# Tuning a nanobody against HPr, one side chain at a time

HPr is a small bacterial phosphocarrier protein that relays phosphate during sugar uptake. The binding site considered here is a mostly helical face with some adjoining loop.

Target sequence: MEREIKEDKMLEFQYVIKDETGLHARPAGMLAKLVKDADCAVTITKGDKSIDAGKLIAVMGLGIHKGDEITVSADDEEVLVRLKEFFETYL

Starting nanobody: QVQLVESGGGLVQAGGSLRLSCAASGATNKLEVYTWFRQAPGKEREFVAAVEVEDGPITYLPSVKGRFTISRDNAKNTVYLQMSSLKPEDTAVYYCGGPKNDDSVYDEDDFYWGQGTQVTVSS

In silico complex, binder last:
């Protein structure tokens, strides 16, 4: 039972940024802290670029603006739920 | 503990170039990343470029990549932003900054910041 479930370990959601300023320094810093506190690998992908969401400078270097679609991936479902809530609340 | 002073801003026509400088003083060994941000009127600060002190990568905002070059002079504790092919949308106050701690930056209040230098690009 539980062995079959482990094959579904990489979970993800897609999100279209609503914030007028995009994923700027303040929310990027909050995101990096959330990821580091979760002690879980989290990836943000925009187009063909993927980066570690715990790395503030890498996140800002993606140049994420309002209307951009990103994919957020993690191997922990509870972490992914919290990440989705974060984006819906601040971005 | 760390003071950052920007200089080199000014008025320039579109297509022109400017070189900004950021002189660091005080406990500069605490800065592991030097950053440039900019803030246009009515907008939030926007990341422009970063250079990590210890053999780290250089990172650019995509819209300035190929036009701006960040560099460091370790002997002078100075970081530069060479800007070329300037556009009116590059008009902003440019800030030099760096995270206060190495445990990651949580928001702009956890940065050392300079006072900024105005760059105005006329069309």
């Amino acid at each position: 039972m539980e062995r079959e479930i482990k094959e579904d370990k990489m979970l993800e959601f897609q999100y279209v940024i609503k914030d007028e300023t995009g994923l700027h320094a303040r929310p990027a810093g909050m995101l990096a802290k959330l990821v580091k506190d979760a002690d879980c690998a989290v990836t943000i992908t925009k187009g063909d670029k993927s980066i570690d969401a715990g790395k503030l400078i890498a996140v800002m270097g993606l140049g994420i603006h309002k209307g951009d679609e990103i994919t957020v991936s993690a191997d922990d479902e509870e972490v992914l739920v919290r990440l989705k809530e974060f984006f819906e609340t601040y971005l | 503990q760390v003071q950052l002073v920007e200089s080199g801003g000014g008025l320039v026509q579109a297509g022109g170039s400017l070189r900004l400088s950021c002189a660091a003083s005080g406990a500069t060994n605490k800065l592991e990343v030097y950053t440039w941000f900019r803030q246009a009127p009515g907008k939030e600060r926007e990341f422009v470029a970063a250079v990590e002190v210890e053999d780290g990568p250089i990172t650019y905002l995509p819209s300035v990549k190929g036009r701006f070059t960040i560099s460091r002079d370790n002997a002078k504790n100075t970081v530069y932003l060479q800007m070329s092919s300037l556009k009116p949308e590059d008009t902003a106050v440019y800030y030099c900054g760096g995270p206060k701690n190495d445990d990651s930056v949580y928001d702009e209040d956890d940065f050392y910041w300079g006072q900024g230098t105005q760059v105005t690009v006329s069309s």

Every structure and outcome here is computed, and none comes from a binding measurement. Residues are numbered sequentially along each chain, without an antibody numbering scheme.

At the start, the nanobody's framework residues Phe37 and Phe47 rest on HPr's Ala25, Ile57, Met60 and Gly61, while Ala50 and Thr59 in CDR2 also meet Ile57. Each step makes one change to the template, meaning the best design so far.

## Step 1: D103N

D103N scores level with the template and is not kept. Swapping the acid for an amide removes a charge from CDR3, but neither side chain holds a steady contact with HPr.

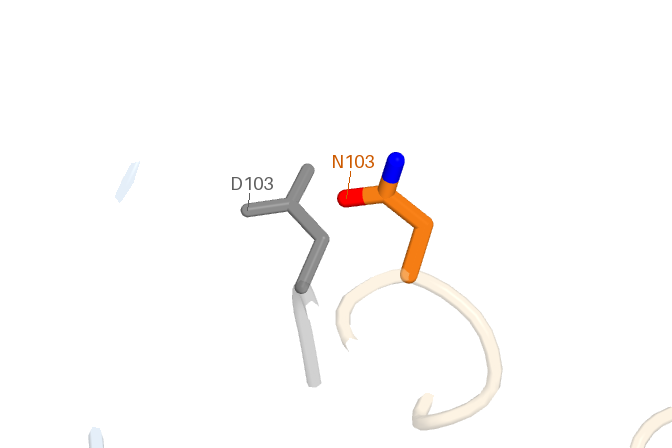
D103N, with no HPr residue near enough to draw; close-ups show the old side chain in gray, the new in orange and target residues in blue. Each close-up shows one of several predicted models, with close polar atoms joined by dashes; the discussion ignores those that don't recur across predictions.

## Step 2: A50T

With A50T, the nanobody is predicted to bind worse. Its Ala50 sits against HPr's Ile57, whereas the threonine variant cannot be placed reliably. A branched, partly polar side chain probably fits poorly where a methyl group sufficed, so alanine stays.

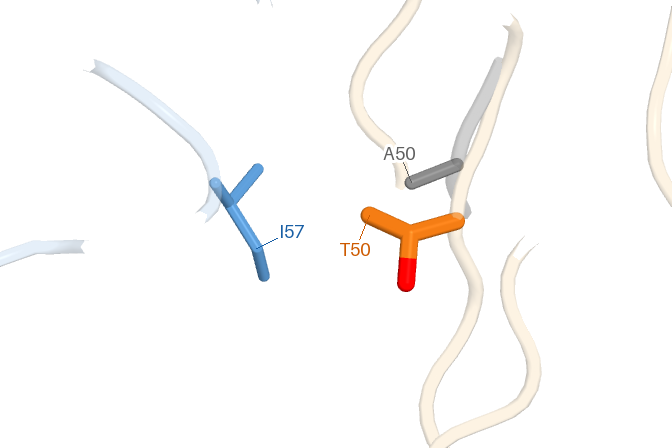
A50T beside HPr's Ile57.

## Step 3: E108D

E108D leaves predicted binding about the same. Glu108 in CDR3 touches HPr's Ala25, and the shorter aspartate loses that contact. The nanobody's Tyr106 shifts from HPr's Lys33 to Ala25 while its Val105 picks up Lys33, which may compensate. Glutamate remains.

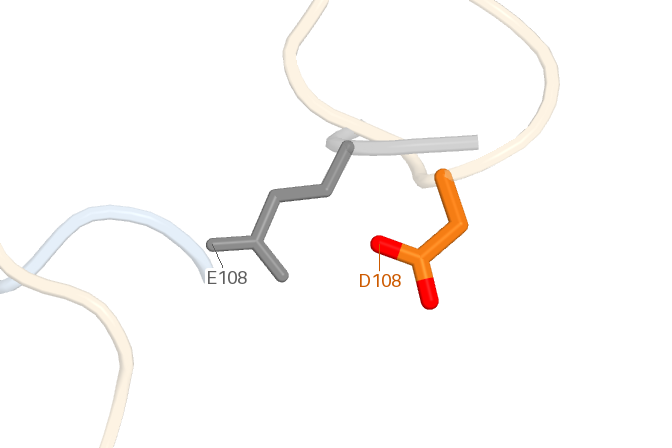
E108D, with the old binder laid onto the new pose and no target residue in range.

## Step 4: T35Y

T35Y is less likely to bind, by the model, and is dropped. Thr35 in CDR1 only grazes HPr's Ile57, and with tyrosine no dependable pose emerges. The ring may need more room than this spot offers.

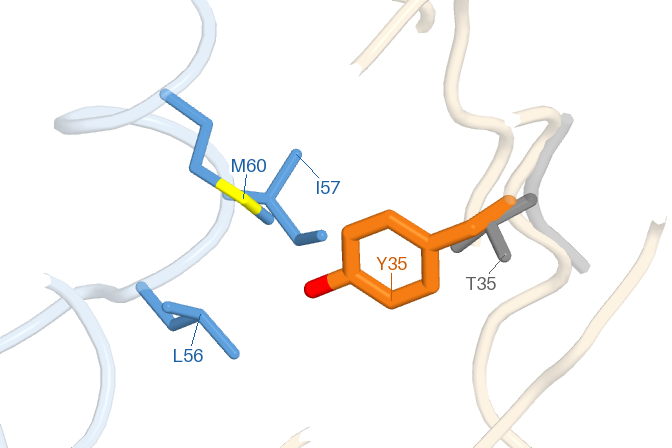
T35Y laid onto the earlier pose, near HPr's Leu56, Ile57 and Met60.

## Step 5: A50I

A50I scores far below the template. Alanine's contact with HPr's Ile57 again gives way to an uncertain pose. Since both polar threonine and greasy isoleucine fare worse, size or branching is the likelier problem, and alanine stays.

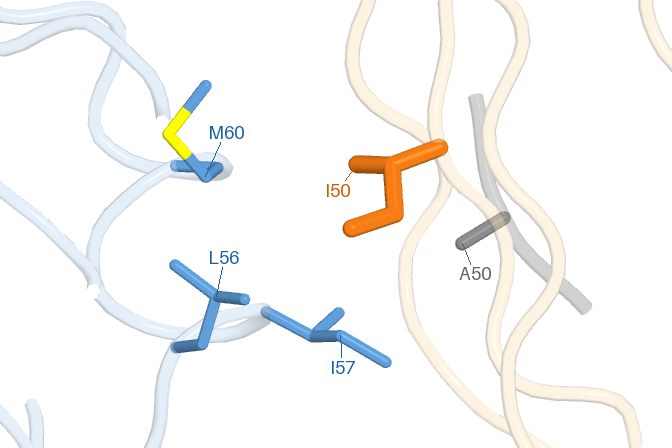
A50I with HPr's Leu56, Ile57 and Met60.

## Step 6: Y106Q

Y106Q makes no real difference to the prediction. Glutamine lies against HPr's Lys33 as the CDR3 tyrosine did, suggesting that this contact needs no aromatic ring. The template keeps tyrosine.

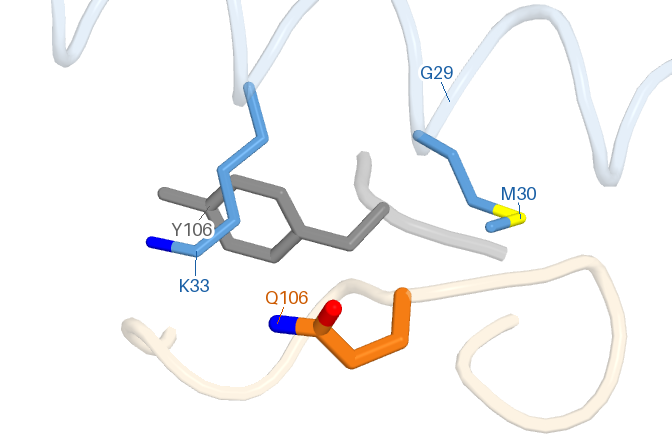
Y106Q with HPr's Gly29, Met30 and Lys33.

## Step 7: S104W

S104W roughly ties with the template and is set aside. Serine has no stable contact, and tryptophan merely brushes HPr's Leu56 and Ile57. Meanwhile the nanobody's Glu44 leaves HPr's His24, and its Tyr106 leaves Lys33.

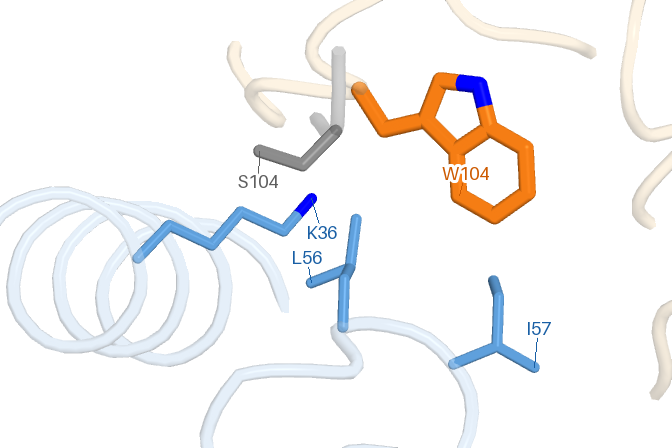
S104W with HPr's Lys36, Leu56 and Ile57.

## Step 8: Y106K

Y106K is predicted to bind about as well as the template, which stands. Like tyrosine, lysine rests on HPr's Lys33 despite their matching charges, perhaps through its hydrocarbon stem. The nanobody gains a backbone hydrogen bond between its Asp102 and HPr's Lys36, and its Val33 meets Ile57, but its Glu44 loses His24.

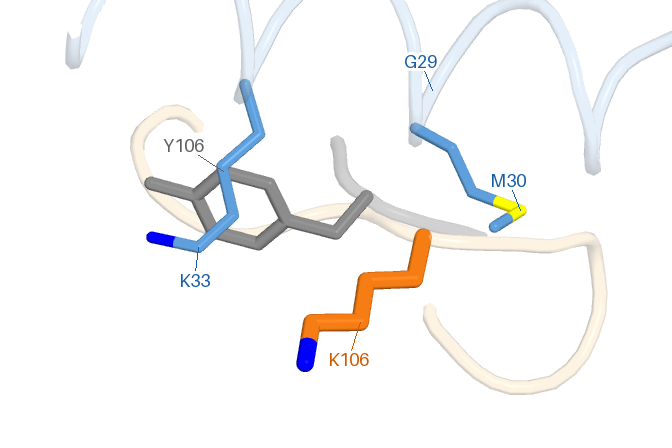
Y106K with HPr's Gly29, Met30 and Lys33.

## Step 9: F111D

F111D is much less likely to bind, by the model, and is discarded. Phe111 in CDR3 makes only light contact with HPr's Leu56, yet the aspartate variant has no trustworthy pose. A charge may be unwelcome beside leucine, or the ring may support the loop's shape.

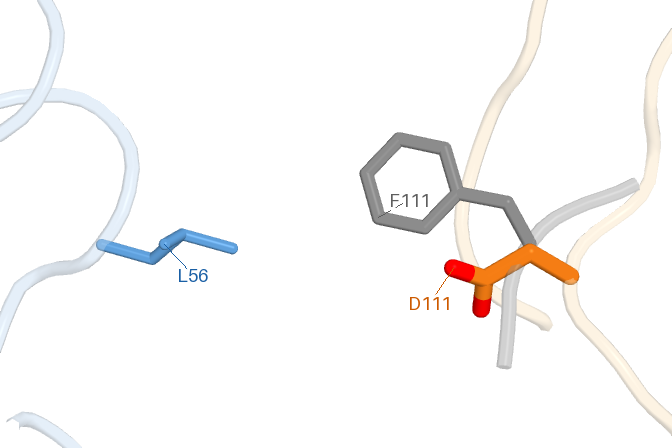
F111D laid onto the earlier pose, beside HPr's Leu56.

## Step 10: V105N

V105N scores about even and is not adopted. The CDR3 valine skims HPr's Leu56, and asparagine skims both Lys55 and Leu56. HPr's Ile57 trades the nanobody's Ala50 and Thr59 for Phe111, a reshuffle with no net gain.

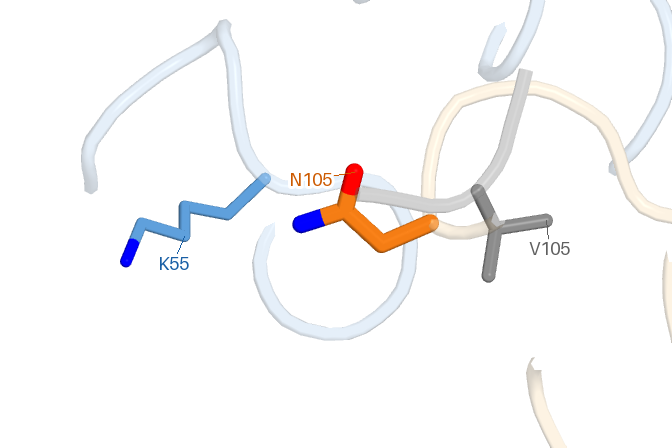
V105N near HPr's Lys55, with the old binder laid onto the new pose.

## Step 11: P57T

P57T is predicted to bind better and becomes the template. Neither proline nor threonine at this CDR2 position touches HPr steadily, so contacts do not explain the gain. Removing proline may give the backbone useful freedom.

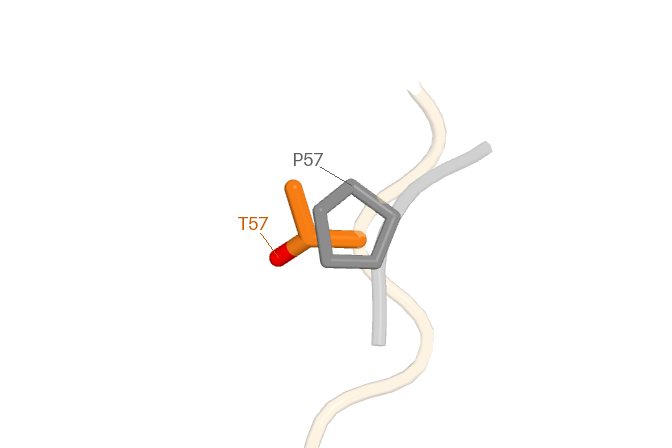
P57T, with no target residue close enough to draw.

## Step 12: D103V

D103V scores much like the new template and is left out. Valine just reaches HPr's Leu56 and Ile57, where aspartate had no lasting contact. The nanobody's Tyr106 gains HPr's Ala25, but its Phe47 loses Gly61 and its Phe111 loses Leu56.

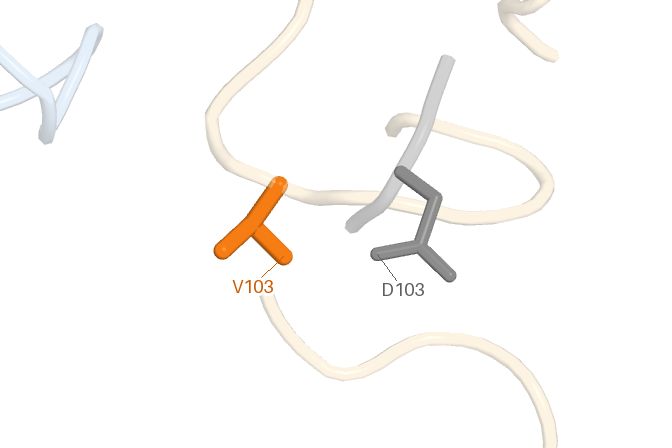
D103V, with the old binder laid onto the new pose and no target residue drawn.

## Step 13: D107Y

D107Y is more likely to bind, by the model, and joins P57T in the template. The CDR3 aspartate had no steady partner, whereas tyrosine settles on HPr's Ala25 and Arg26. A broad ring suits both alanine's methyl group and arginine's long side chain. The nanobody's Val105 and Tyr106 also gain HPr's Ala32 and Gly29, respectively, suggesting that the loop lies more fully along the helix.

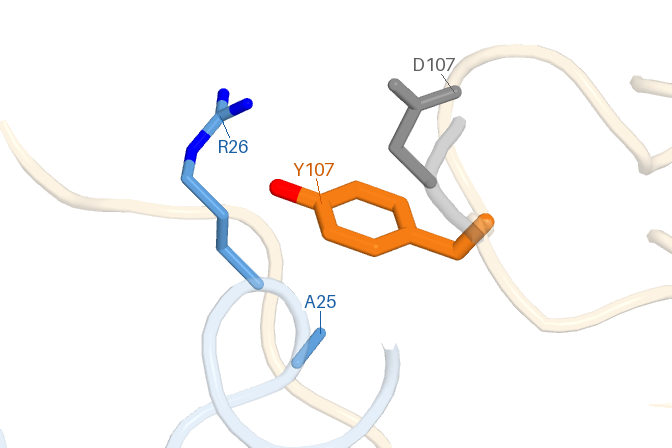
D107Y with HPr's Ala25 and Arg26, the old binder laid onto the new pose.

## Step 14: D110H

D110H scores below the template and is dropped. Neither side chain contacts HPr consistently, but CDR3 loses its backbone hydrogen bond from Asp102 to HPr's Lys36, and Val105 comes off HPr's Ala32 and Lys36. Contacts gained on the target's Ala25 and Ile57 do not make up the difference. Asp110 may help hold the loop in shape.

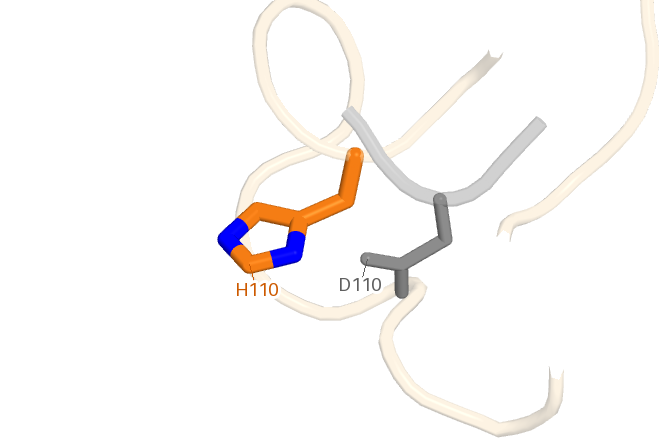
D110H, with no target residue near enough to show.

## Step 15: Y107N

Y107N is predicted to bind worse, so tyrosine stays. Asparagine gives up the ring's contacts with HPr's Ala25 and Arg26, while the nanobody's Val105 loses Ala32 and Lys36 and its Tyr106 loses Met30. Since neutral asparagine and charged aspartate both trail tyrosine, the benefit probably comes from the ring more than from shedding a charge.

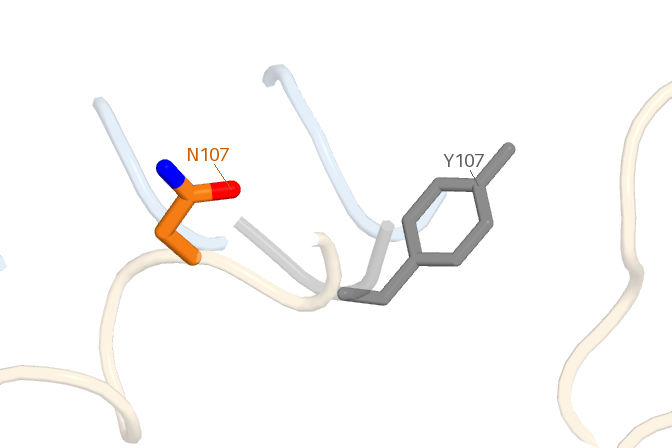
Y107N, with the old binder laid onto the new pose and no target residue in range.

## Step 16: T28I

T28I scores above the template and is carried forward with P57T and D107Y. This CDR1 position has no steady target contact as either threonine or isoleucine, so the interface offers no explanation.

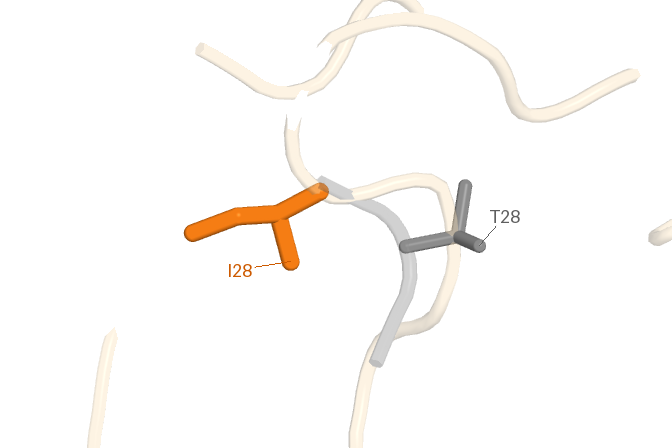
T28I, with the old binder laid onto the new pose and no target residue nearby.

## Step 17: D103N

On this template, D103N leaves predicted binding essentially unchanged. Asparagine grazes HPr's Lys36, where aspartate had no firm contact, and the nanobody's Phe47 and Pro62 pick up HPr's Gly61. Aspartate is retained.

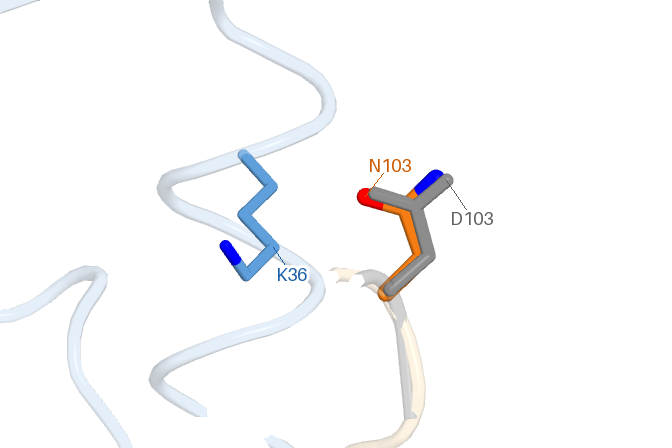
D103N beside HPr's Lys36.

## Step 18: N29S

N29S scores on a par with the template and is not kept. One small polar CDR1 residue replaces another, and neither engages HPr steadily.

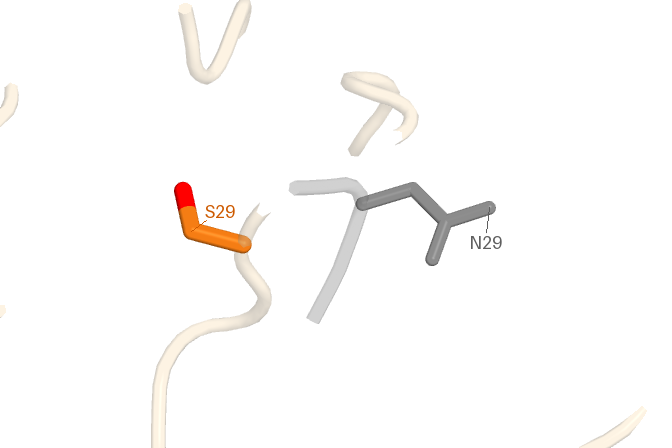
N29S, with the old binder laid onto the new pose and no target residue drawn.

## Step 19: D110H

With T28I in place, D110H is predicted to bind far worse and is dropped. Position 110 again has no steady contact either way, yet the nanobody's Val105 loses HPr's Gly29, Ala32 and Lys36. Its Tyr106 gains Ala25 and Leu56, which points to a displaced loop and fits a structural role for Asp110.

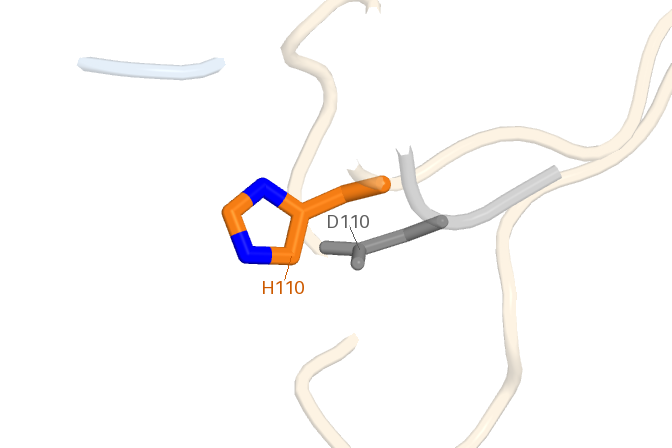
D110H, with no target residue close enough to draw.

## The final design

The best design combines T28I, P57T and D107Y. It is predicted to bind far better than the starting nanobody, though its modelled interface is only moderately certain.

Final sequence: QVQLVESGGGLVQAGGSLRLSCAASGAINKLEVYTWFRQAPGKEREFVAAVEVEDGTITYLPSVKGRFTISRDNAKNTVYLQMSSLKPEDTAVYYCGGPKNDDSVYYEDDFYWGQGTQVTVSS

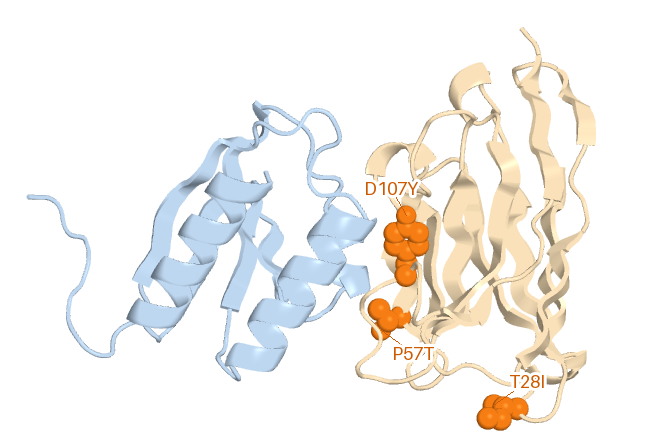
The final complex, with HPr in pale blue, the nanobody in pale orange and the changed side chains as orange spheres.

## What HPr wants from a binder

The predictions favor covering two patches. On the first, the nanobody's Phe37, Phe47, Ala50, Thr59 and Phe111 give largely nonpolar cover to HPr's Leu56, Ile57 and Met60. At its edges, the nanobody's Pro62 meets Leu62 and Gly63, and its Glu44 hydrogen-bonds to His24. The model prefers small alanine at binder position 50, and disfavors a bulky tyrosine at 35 or an aspartate at 111.

On the second patch, CDR3 follows a helix. Val105 covers HPr's Gly29, Ala32, Lys33 and Lys36, and Tyr106 lies on Gly29, Met30 and Lys33. Tyr107 rests on Ala25 and Arg26, and Glu108 forms a salt bridge with Arg26. The predictions favor a ring over a short polar side chain at binder position 107. Position 103 is tolerant, as are 104, 105, 106 and 108 in the changes tried, though those four were varied only before Tyr107 arrived.

Residues without steady contacts matter too: the predictions favor the nanobody's Ile28 and Thr57, and argue against trading its Asp110 for histidine.